# Designing an antibody Fv against putative flagella-related protein E

The target is putative flagella-related protein E from Methanocaldococcus jannaschii.

Target sequence: MGEVFKMDGLASTILEVHKPAKLEDIPDEDPIAIILALKWLEYLCERAGVENVSDILDFYYMLGWLGDKALAKLLKFLKGIKVDEENVVEGSGKLNITDHIISLLFIERLNGKKISAELLDKIEWELRKIKKGAEQFYGI

Starting binder, with VH and VL each numbered sequentially: VH: QITLKESGPTLVKPTQTLTLTCTFSGFSMNTPVYGVSWIRQPPGKALEWLALIYWNDEKDNNPSLKSRLTVTKDTSKNQVVLTMTNMDPVDTATYYCARGKVARAPRYWGQGTLVTVSS VL: DIQMTQSPSSLSTSVGDRVTITCRASQGILLFFAWYQQKPGKAPKLLIYEVDDLRSGVASRFSGSGSGTDFTFTISSLQPEDVATYFCQQSHKPPPTFGQGTKLEIK

The predicted pose of the binder on its target:
């Protein structure tokens, strides 16, 4: 870990997360997997804007985090979200390192790996504090 | 507005090396997941993918031509350069550069440049 | 390499007619599939990506469908400006490969 990423409690939590196994597929017959995938896509759409999510998924594919079938399935699900384009949330088009770590946690969960509910809740809580603090301090 | 334009010699003799330059505007070579491809089309025949250079300077070459192809980029000049060695009359084609996402259909194409290989 | 086989190789029909062109991949390519239009002396123009997504600015009479290995391109009502060669492309497995094309003409 370099000094460039000197972060408080969130950095410590992130260091405990291992690189995920590649997500090869999201089975049509697994409704929990589908719900997780849809929640992950909603998160990405909110953070980056709907127009940018396919680029982010392609980036994860090139990193080796997603397999061909998983990428195709996520792109297909994303088409369903784009049908609701009238409600498109404007995003920055860029994700920070925390957003990518959240993506890793979704990928681990989709692979059936047990990330403790406590750790996941802690990360989500820390993210809300960071977002709220940034809004108060910088008017974001 | 995204534009690409191919430039270089239109006539090359067999065994010579072809060097083509793609000059572009309206986009950055450093945009993640995007790249510039070289694609050719022999007269009356199907398009054939040649090479791709990625935002991170990684490259893919068509395996059937790998030993003959070199692709480089010059971000300061907004250029991508294709070099193809040991040209043969069967390499006569229109050469295009194009921009798109890696592993996707390119959305933006140059006008193409016809390269004829003959003595 | 994944082979892309188009049918028919040429087609002659009347203005206003429905046009259908098919493309078969030698193996499954998921949704990594596109259709192009190319007029003589011009660069290819991407019409449809990811099987059925129409590129912005492309007329709504153009459409795509299919899955797996079998894909279809349709012009609902042929217009004079649609005279061109149409071809498909897969981008699932390197190298990306193209169909041989379908030359569309008006009677």
């Amino acid at each position: 870990m370099g000094e460039v990423f000197k972060m408080d409690g969130l950095a410590s939590t992130i260091l405990e997360v291992h690189k995920p196994a590649k997500l090869e597929d999201i089975p049509d017959e697994d409704p929990i997997a589908i719900i997780l995938a849809l929640k992950w896509l909603e998160y990405l759409c909110e953070r980056a804007g709907v127009e940018n999510v396919s680029d982010i998924l392609d980036f994860y594919y090139m990193l080796g985090w997603l397999g061909d079938k998983a990428l195709a399935k996520l792109l297909k699900f994303l088409k369903g979200i784009k049908v609701d384009e009238e409600n498109v949330v404007e995003g920055s088009g860029k994700l920070n390192i925390t957003d990518h770590i959240i993506s890793l946690l979704f990928i681990e969960r989709l692979n059936g790996k047990k990330i403790s509910a406590e750790l996941l809740d802690k990360i989500e809580w820390e993210l809300r504090k960071i977002k709220k603090g940034a809004e108060q301090f910088y008017g974001i | 507005q995204i534009t690409l334009k191919e430039s270089g010699p239109t006539l090359v003799k067999p065994t010579q090396t072809l060097t083509l330059t793609c000059t572009f505007s309206g986009f950055s070579m450093n945009t993640p997941v995007y790249g510039v491809s070289w694609i050719r089309q022999p007269p009356g025949k199907a398009l054939e993918w040649l090479a791709l250079i990625y935002w991170n300077d990684e490259k893919d070459n068509n395996p059937s031509l790998k030993s003959r192809l070199t692709v480089t980029k010059d971000t300061s000049k907004n250029q991508v350069v294709l070099t193809m060695t040991n040209m043969d009359p069967v390499d006569t084609a229109t050469y295009y550069c194009a921009r798109g996402k890696v592993a996707r259909a390119p959305r933006y194409w140059g006008q193409g440049t016809l390269v004829t290989v003959s003595s | 390499d994944i082979q892309m086989t188009q049918s028919p190789s040429s087609l002659s029909t009347s203005v206003g007619d429905r046009v259908t062109i098919t493309c078969r991949a030698s193996q499954g390519i998921l949704l990594f599939f596109a259709w192009y239009q190319q007029k003589p002396g011009k660069a290819p123009k991407l019409l449809i990506y990811e099987v059925d997504d129409l590129r912005s600015g492309v007329a709504s009479r153009f459409s795509g469908s299919g899955s797996g290995t079998d894909f279809t391109f349709t012009i609902s009502s042929l217009q004079p400006e649609d005279v061109a060669t149409y071809f498909c492309q897969q981008s699932h497995k390197p190298p990306p490969t193209f169909g041989q094309g379908t030359k569309l003409e008006i009677k």

Every structure and binding effect described here is computed, not measured.

## Round 1: VH p.Pro32Phe, VL p.Asp52Tyr, VL p.Asp53Tyr

Is this variant predicted to strengthen or weaken binding?

Result: Predicted to weaken it greatly. In the starting design, VL Asp52 and Asp53 form salt bridges with target Lys79, while VH Pro32 has no stable contact. Tyrosines cannot supply that negative charge, a plausible cost, but the variant cannot be placed reliably enough to check. The starting design remains the running best.

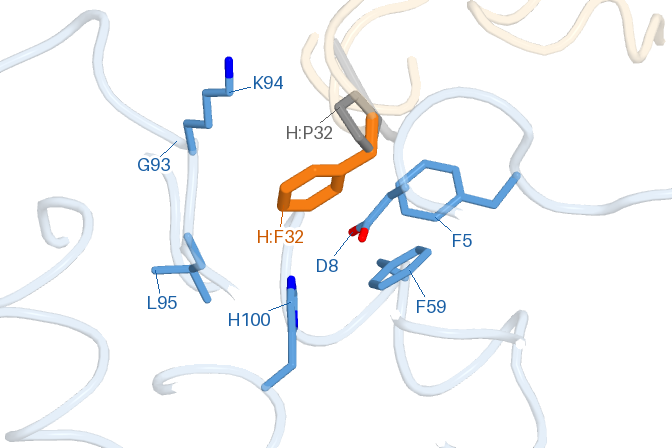
VH p.Pro32Phe near target Phe5, Asp8 and Phe59, with the old side chain gray, the new one orange and target residues blue. Throughout, dashed lines are the polar contacts of just the one model drawn; the discussion ignores those that don't recur across predictions.

## Round 2: VH p.Val33Pro, VL p.Leu31Ile, VL p.Asp53Ser

Do these mutations leave affinity intact?

Result: Yes, predicted affinity is about the same. VH Val33 rests against target Asp55, Asp58, Phe59 and Met62; proline keeps only the aspartates. VL Ile31 adds target Lys76, while VL Ser53 only grazes target Lys79. The binder shifts and picks up target Glu90, perhaps offsetting the losses. Nothing is kept.

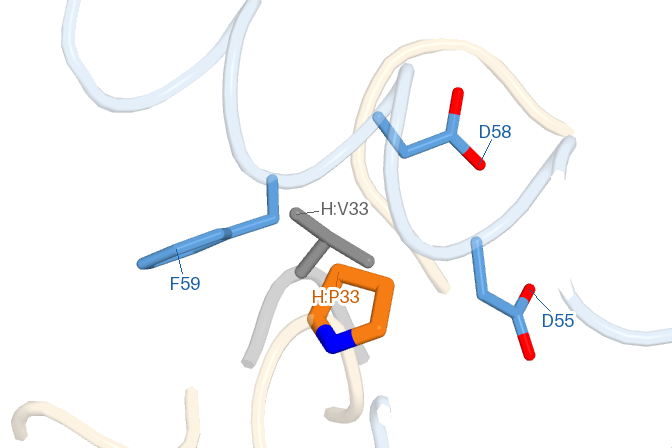
VH p.Val33Pro beside target Asp55, Asp58 and Phe59.

## Round 3: VH p.Asn30Asp, VH p.Val33Pro, VH p.Val102Pro

Does this combination strengthen binding?

Result: No, predicted binding stays about the same. VH Asp30, like the asparagine, has no steady partner, and VH Pro102 preserves valine's contact with target Met62. VH Pro33 covers less of the target, though neighbouring VH Pro32 now reaches target Ser12 and Phe59. The running best is unchanged.

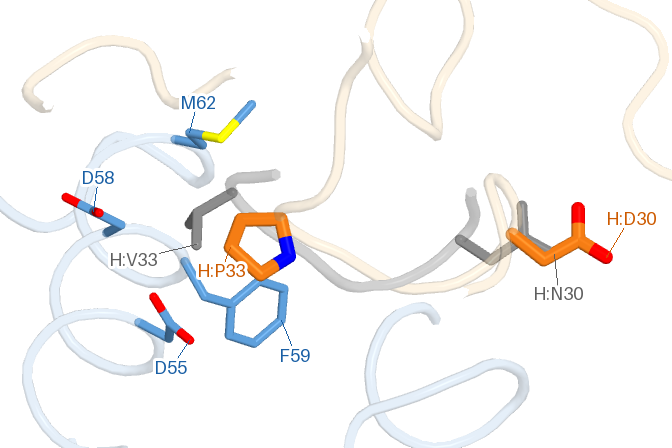
VH p.Val33Pro and p.Asn30Asp with target Asp55, Asp58, Phe59 and Met62.

## Round 4: VH p.Asn30Asp, VL p.Asp53Ser, VL p.Lys93Glu

Should we expect stronger or weaker binding?

Result: Predicted to be stronger. VL Ser53 replaces a salt bridge to target Lys79 with a hydrogen bond. VL Glu93 gives up lysine's salt bridge to target Asp68, and VH position 30 stays out of contact. Elsewhere, VH Thr31, Tyr34 and Arg99 engage target Glu90, which may help, but no mutation can be credited alone. All three enter the running best.

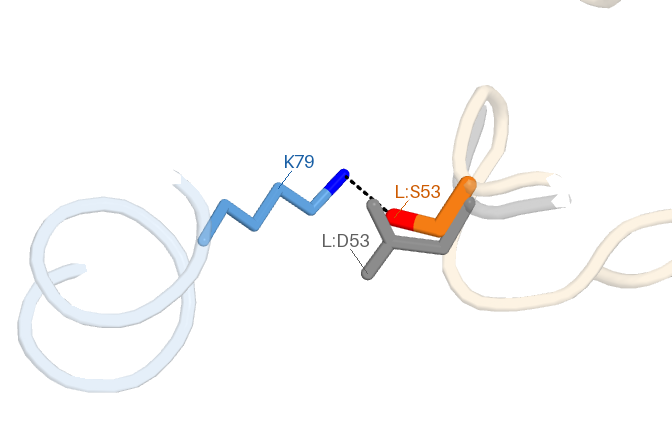
VL p.Asp53Ser beside target Lys79.

## Round 5: VH p.Val33Gly, VH p.Arg107Tyr, VL p.Pro94Leu

Does affinity survive these mutations?

Result: No, predicted affinity drops sharply. Lacking a side chain, VH Gly33 reduces valine's broad packing to a brush with target Phe59. VH Tyr107 loses the salt bridge that arginine makes to target Glu85 in the running best, and VL position 94 remains unengaged. The binder shifts, plausibly because glycine leaves a gap and loosens its loop.

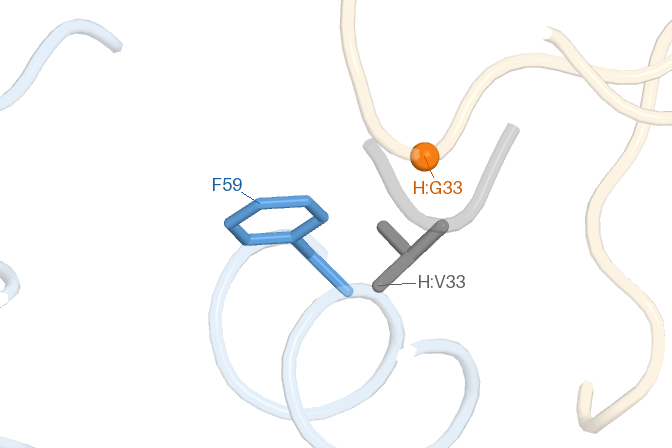
VH p.Val33Gly beside target Phe59.

## Round 6: VH p.Val33Pro, VH p.Val36Ile, VH p.Arg107Phe

Do these mutations strengthen binding?

Result: No, predicted binding probably weakens. VH Pro33 keeps most of valine's packing but misses target Met62, and VH position 36 has no steady contact either way. Uncharged VH Phe107 loses target Glu85, and contacts with target Glu90 also disappear, which may account for any decline.

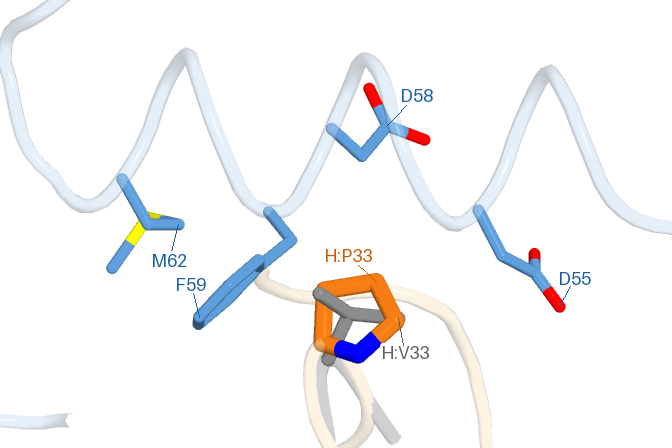
VH p.Val33Pro with target Asp55, Asp58, Phe59 and Met62.

## Round 7: VH p.Val33Pro, VH p.Trp55Tyr, VH p.Ala103Arg

Is this variant expected to bind more or less tightly?

Result: Less tightly, by prediction. Where alanine had no partner, VH Arg103 hydrogen-bonds to target Tyr61 and pairs with target Asp68. VH Tyr55 trades target Phe5 for Phe59. However, VH Pro33 loses target Phe59 and Met62, and the binder moves, shedding contacts with target Glu90. New polar contacts do not guarantee a net gain.

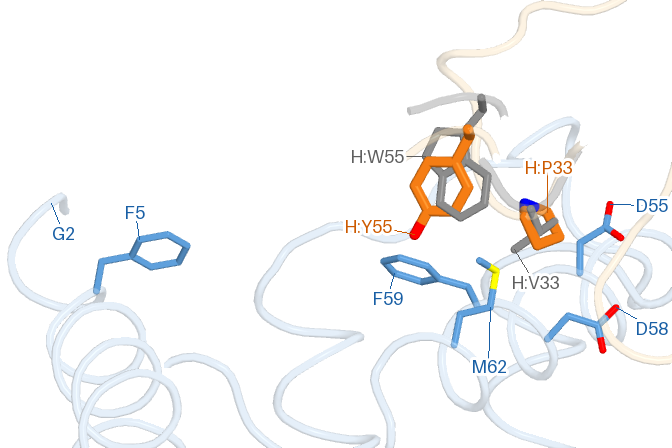
VH p.Val33Pro and p.Trp55Tyr with target Phe5, Asp55, Asp58, Phe59 and Met62.

## Round 8: VH p.Arg107Lys, VL p.Phe32Ile, VL p.Ser56Arg

Does this set leave affinity intact?

Result: No, predicted affinity falls steeply. Beforehand, VL Phe32 lies against target Leu71 and Ala72, VL Ser56 hydrogen-bonds to target Asp84, and VH Arg107 pairs with target Glu85. Removing an aromatic ring from a nonpolar patch could be costly, but the variant has no dependable binding arrangement to confirm this.

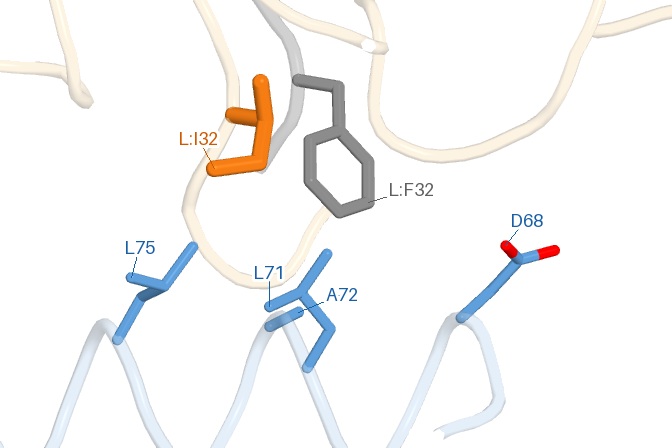
VL p.Phe32Ile with target Asp68, Leu71, Ala72 and Leu75.

## Round 9: VH p.Val102Trp, VH p.Tyr108Asn, VL p.Ser56Trp

Do these mutations tighten binding?

Result: No, modelled binding gets weaker. VH Trp102 loses valine's packing against target Met62 and only skims target Tyr61. VL Trp56 loses target Asp84 and Glu86, and VH Asn108 drops a marginal contact with that glutamate. The tryptophans may be too bulky for these positions.

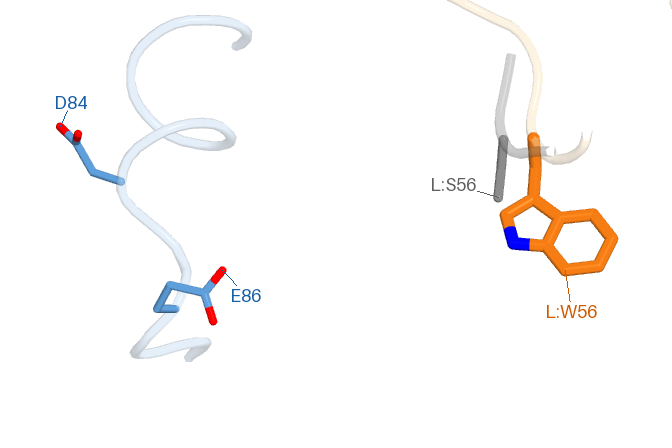
VL p.Ser56Trp with target Asp84 and Glu86.

## Round 10: VH p.Trp55Phe, VH p.Glu58Lys, VH p.Arg107Glu

Is this combination predicted to strengthen or weaken binding?

Result: Predicted to weaken it. VH Phe55 holds target Met62 but loses target Phe5, while VH position 58 stays unengaged. VH Glu107 breaks the salt bridge to target Glu85 and may be repelled by that acidic stretch. The binder also shifts, separating VH Tyr34 from target Asp55.

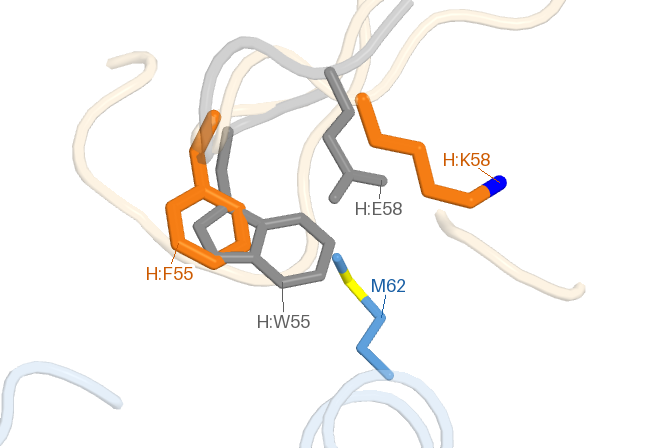
VH p.Trp55Phe and p.Glu58Lys with target Met62.

## Round 11: VH p.Trp55His, VL p.Tyr49Asn, VL p.Arg55Asn

Is affinity preserved here?

Result: Yes, computed affinity is about the same. VH His55 leaves target Phe5 and Met62, framework VL Asn49 loses a hydrogen bond to target Glu85, and VL Asn55 loses a salt bridge to target Glu86. The binder resettles, with VH Lys101 and Val102 packing against target Asp55 and Asp58, respectively. Contacts with those glutamates thus look dispensable. Nothing is kept.

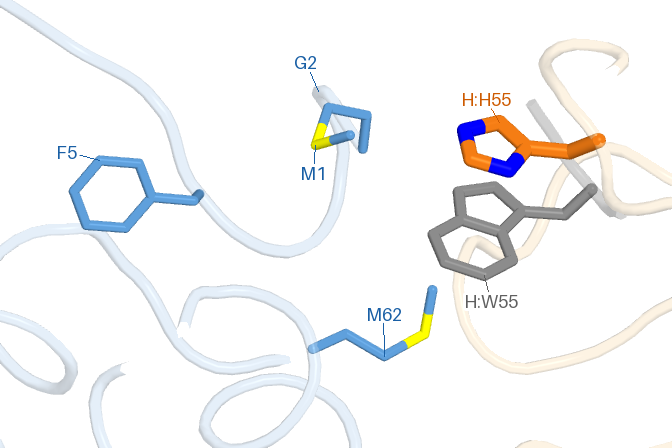
VH p.Trp55His with target Met1, Gly2, Phe5 and Met62.

## Round 12: VH p.Val33Trp, VH p.Arg107Tyr, VL p.Ser53Trp

Does this variant bind more strongly?

Result: No, predicted binding is far weaker. Tryptophans replace VH Val33, nestled near target Phe59, and VL Ser53, bonded to target Lys79, while VH Tyr107 removes the charge facing target Glu85. Crowding is a reasonable guess, although no trustworthy placement emerges to show the new contacts.

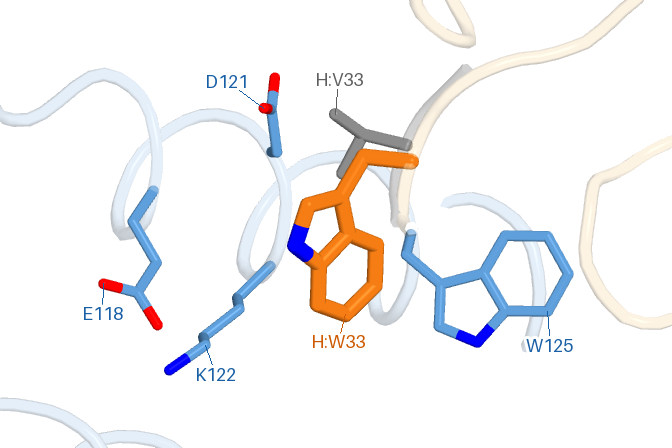
VH p.Val33Trp with target Glu118, Asp121, Lys122 and Trp125.

## Round 13: VH p.Trp55Tyr, VH p.Val102Pro, VH p.Ala103Leu

Are these mutations expected to strengthen or weaken binding?

Result: Predicted to strengthen it slightly. VH Tyr55 and Pro102 both retain target Met62, and VH Pro102 and Leu103 add packing against target Tyr61. Covering that aromatic ring with nonpolar CDR-H3 side chains may just outweigh contacts lost at target Phe5, Asp55 and Glu90. All three mutations join the running best.

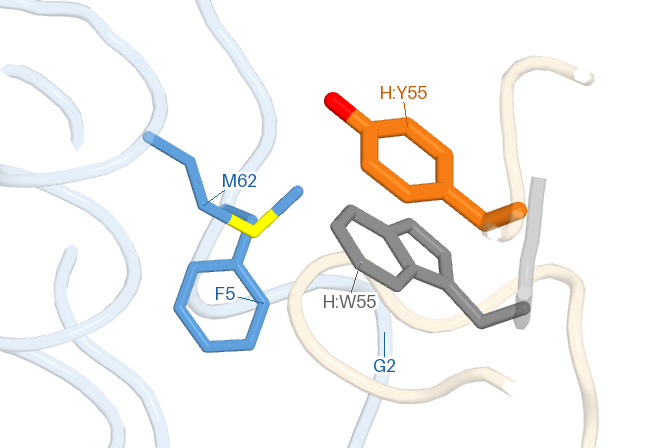
VH p.Trp55Tyr with target Gly2, Phe5 and Met62.

## Round 14: VH p.Tyr34Arg, VH p.Lys101His, VL p.Leu30Gln

Do these mutations leave affinity intact?

Result: No, predicted affinity drops greatly. VH Arg34 gains a salt bridge to target Asp55, but VH His101 exchanges lysine's salt bridges with target Asp55 and Asp58 for hydrogen bonds. Polar VL Gln30 loses leucine's packing against target Lys69 and Ala72. The binder shifts and sheds contacts with target Tyr61, Met62 and Leu75, suggesting a poorer nonpolar fit.

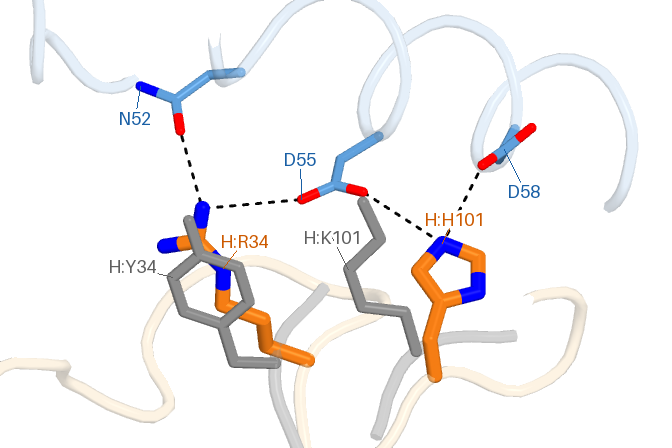
VH p.Lys101His and p.Tyr34Arg with target Asn52, Asp55 and Asp58.

## Round 15: VH p.Asp30Asn, VH p.Val33Pro, VH p.Arg107Tyr

Does this set strengthen binding?

Result: No, modelled binding stays about level. VH positions 30 and 107 have no steady contact before or after, so the arginine now has no bridge to the target to lose. VH Pro33 trades target Phe5 and Phe59 for Asp55, and VH Leu103 reaches target Asp68. The running best stands.

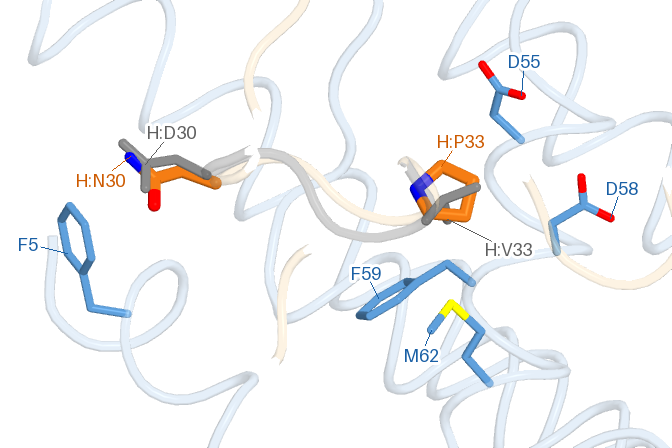
VH p.Val33Pro and p.Asp30Asn with target Phe5, Asp55, Asp58 and Phe59.

## Round 16: VH p.Val33Pro, VH p.Asp60His, VL p.Pro96Lys

Is binding predicted to strengthen or weaken?

Result: Predicted to strengthen. VH Pro33 again sits against target Asp55 and Asp58, and VH Tyr34 regains packing against target Asp55. Neither VH position 60 nor VL position 96 steadily touches the target, before or after. Round 15 shows similar contacts without a gain, so contacts alone do not explain this one. All three mutations pass into the running best.

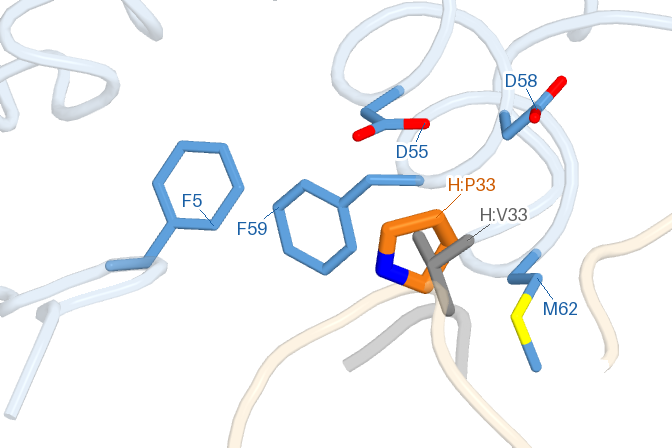
VH p.Val33Pro with target Phe5, Asp55, Asp58 and Phe59.

## Round 17: VH p.Asp30Asn, VH p.Tyr55Phe, VL p.Glu93Lys

Does affinity hold with these mutations?

Result: Yes, predicted affinity holds. VH Phe55 meets target Met62 as tyrosine does, suggesting the hydroxyl is unnecessary. VH position 30 and VL position 93 remain without steady partners. Reverting them alongside it costs little, hinting that these two mutations from round 4 matter little here. The running best is unchanged.

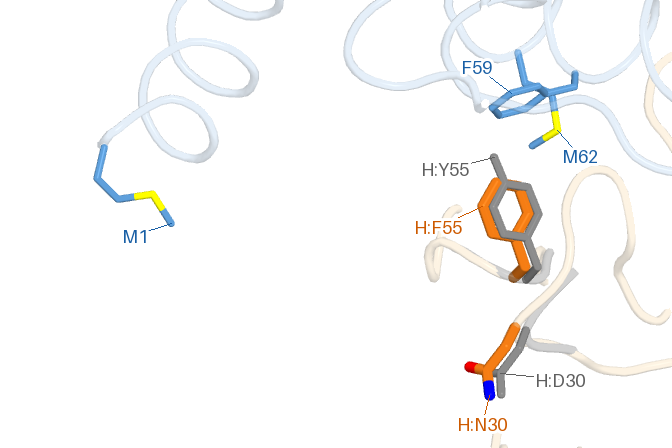
VH p.Tyr55Phe and p.Asp30Asn with target Met1, Phe59 and Met62.

## Round 18: VL p.Leu31Phe, VL p.Glu50Val, VL p.Ser53Pro

Do these mutations strengthen binding?

Result: No, computed binding gets much weaker. VL Phe31 keeps leucine's contacts with target Ala72 and Lys76. However, VL Val50 and Pro53 lose the hydrogen bonds to target Lys79, and the salt bridge from unchanged VL Asp52 goes too. Stripping this lysine of polar partners is the likeliest explanation.

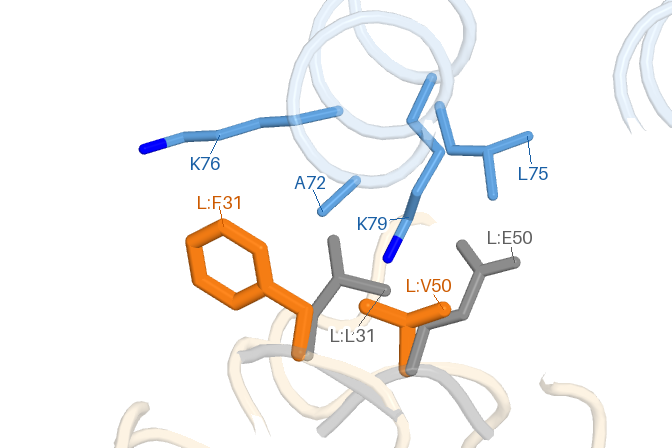
VL p.Leu31Phe and p.Glu50Val with target Ala72, Leu75, Lys76 and Lys79.

## Round 19: VH p.Leu103Asn, VL p.Phe32Trp, VL p.His92Lys

Does this combination leave affinity intact?

Result: No, predicted affinity drops. VH Asn103 hydrogen-bonds to target Asp68 but loses target Leu71, and VL Lys92 turns histidine's hydrogen bond with that aspartate into a salt bridge. VL Trp32 adds target Leu75, while VL Leu30 and Leu31 lose some packing. The polar gains may not repay the disturbed nonpolar fit, and nothing is kept.

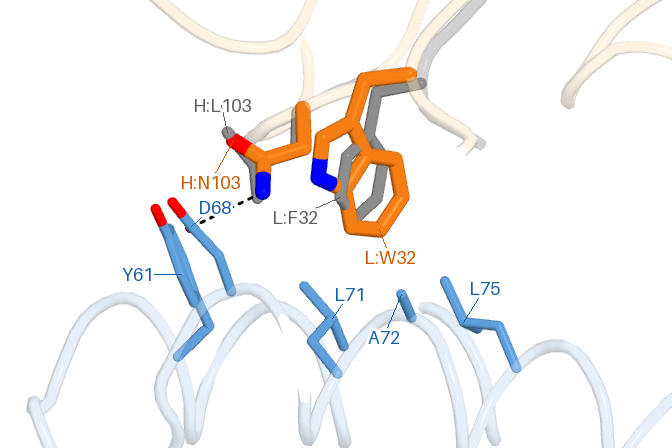
VL p.Phe32Trp and VH p.Leu103Asn with target Tyr61, Asp68, Leu71, Ala72 and Leu75.

## The final design

The overall best comes from round 16 and is predicted to bind far better than the start, with a confidently modelled interface. It carries VH p.Asn30Asp, p.Val33Pro, p.Trp55Tyr, p.Asp60His, p.Val102Pro and p.Ala103Leu, plus VL p.Asp53Ser, p.Lys93Glu and p.Pro96Lys.

Final sequence: VH: QITLKESGPTLVKPTQTLTLTCTFSGFSMDTPPYGVSWIRQPPGKALEWLALIYYNDEKHNNPSLKSRLTVTKDTSKNQVVLTMTNMDPVDTATYYCARGKPLRAPRYWGQGTLVTVSS VL: DIQMTQSPSSLSTSVGDRVTITCRASQGILLFFAWYQQKPGKAPKLLIYEVDSLRSGVASRFSGSGSGTDFTFTISSLQPEDVATYFCQQSHEPPKTFGQGTKLEIK

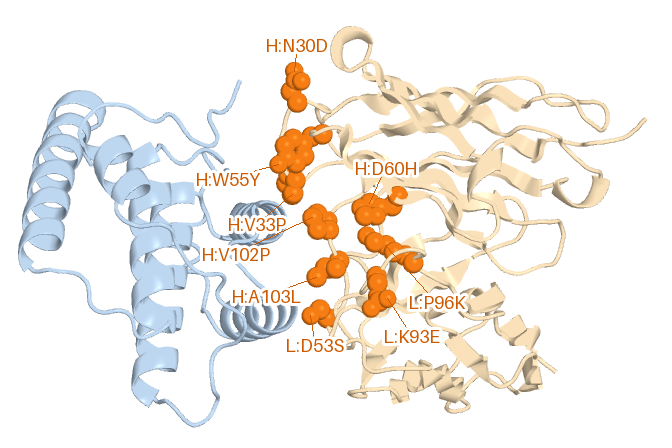
The final complex, with the target pale blue, the binder pale orange and side chains that differ from the start as orange spheres.

## What this target wants from a binder

The predictions favor nonpolar cover across the middle of a helical surface, with complementary charges on either side. Because mutations come in groups, individual preferences are inferences.

On the acidic side, target Asp55 and Asp58 suit positive VH Lys101 and Arg104, a hydrogen bond from VH Tyr34, and compact valine or proline at VH position 33. On the basic side, target Lys79 suits the acidic and small polar residues VL Glu50, Asp52 and Ser53.

Between them, target Tyr61 and Met62 favor aromatic rings at VH positions 54 and 55 and modest nonpolar side chains such as VH Pro102 and Leu103. The patch around target Leu71 and Ala72 suits VL Leu30, Leu31 and Phe32, with VL His92 hydrogen-bonding to nearby target Asp68.

The predictions disfavor variants with glycine or tryptophan at VH position 33, bulky rings at VH position 102 or VL positions 52 and 53, or nonpolar replacements around target Lys79. They also argue against sacrificing established packing for an extra salt bridge.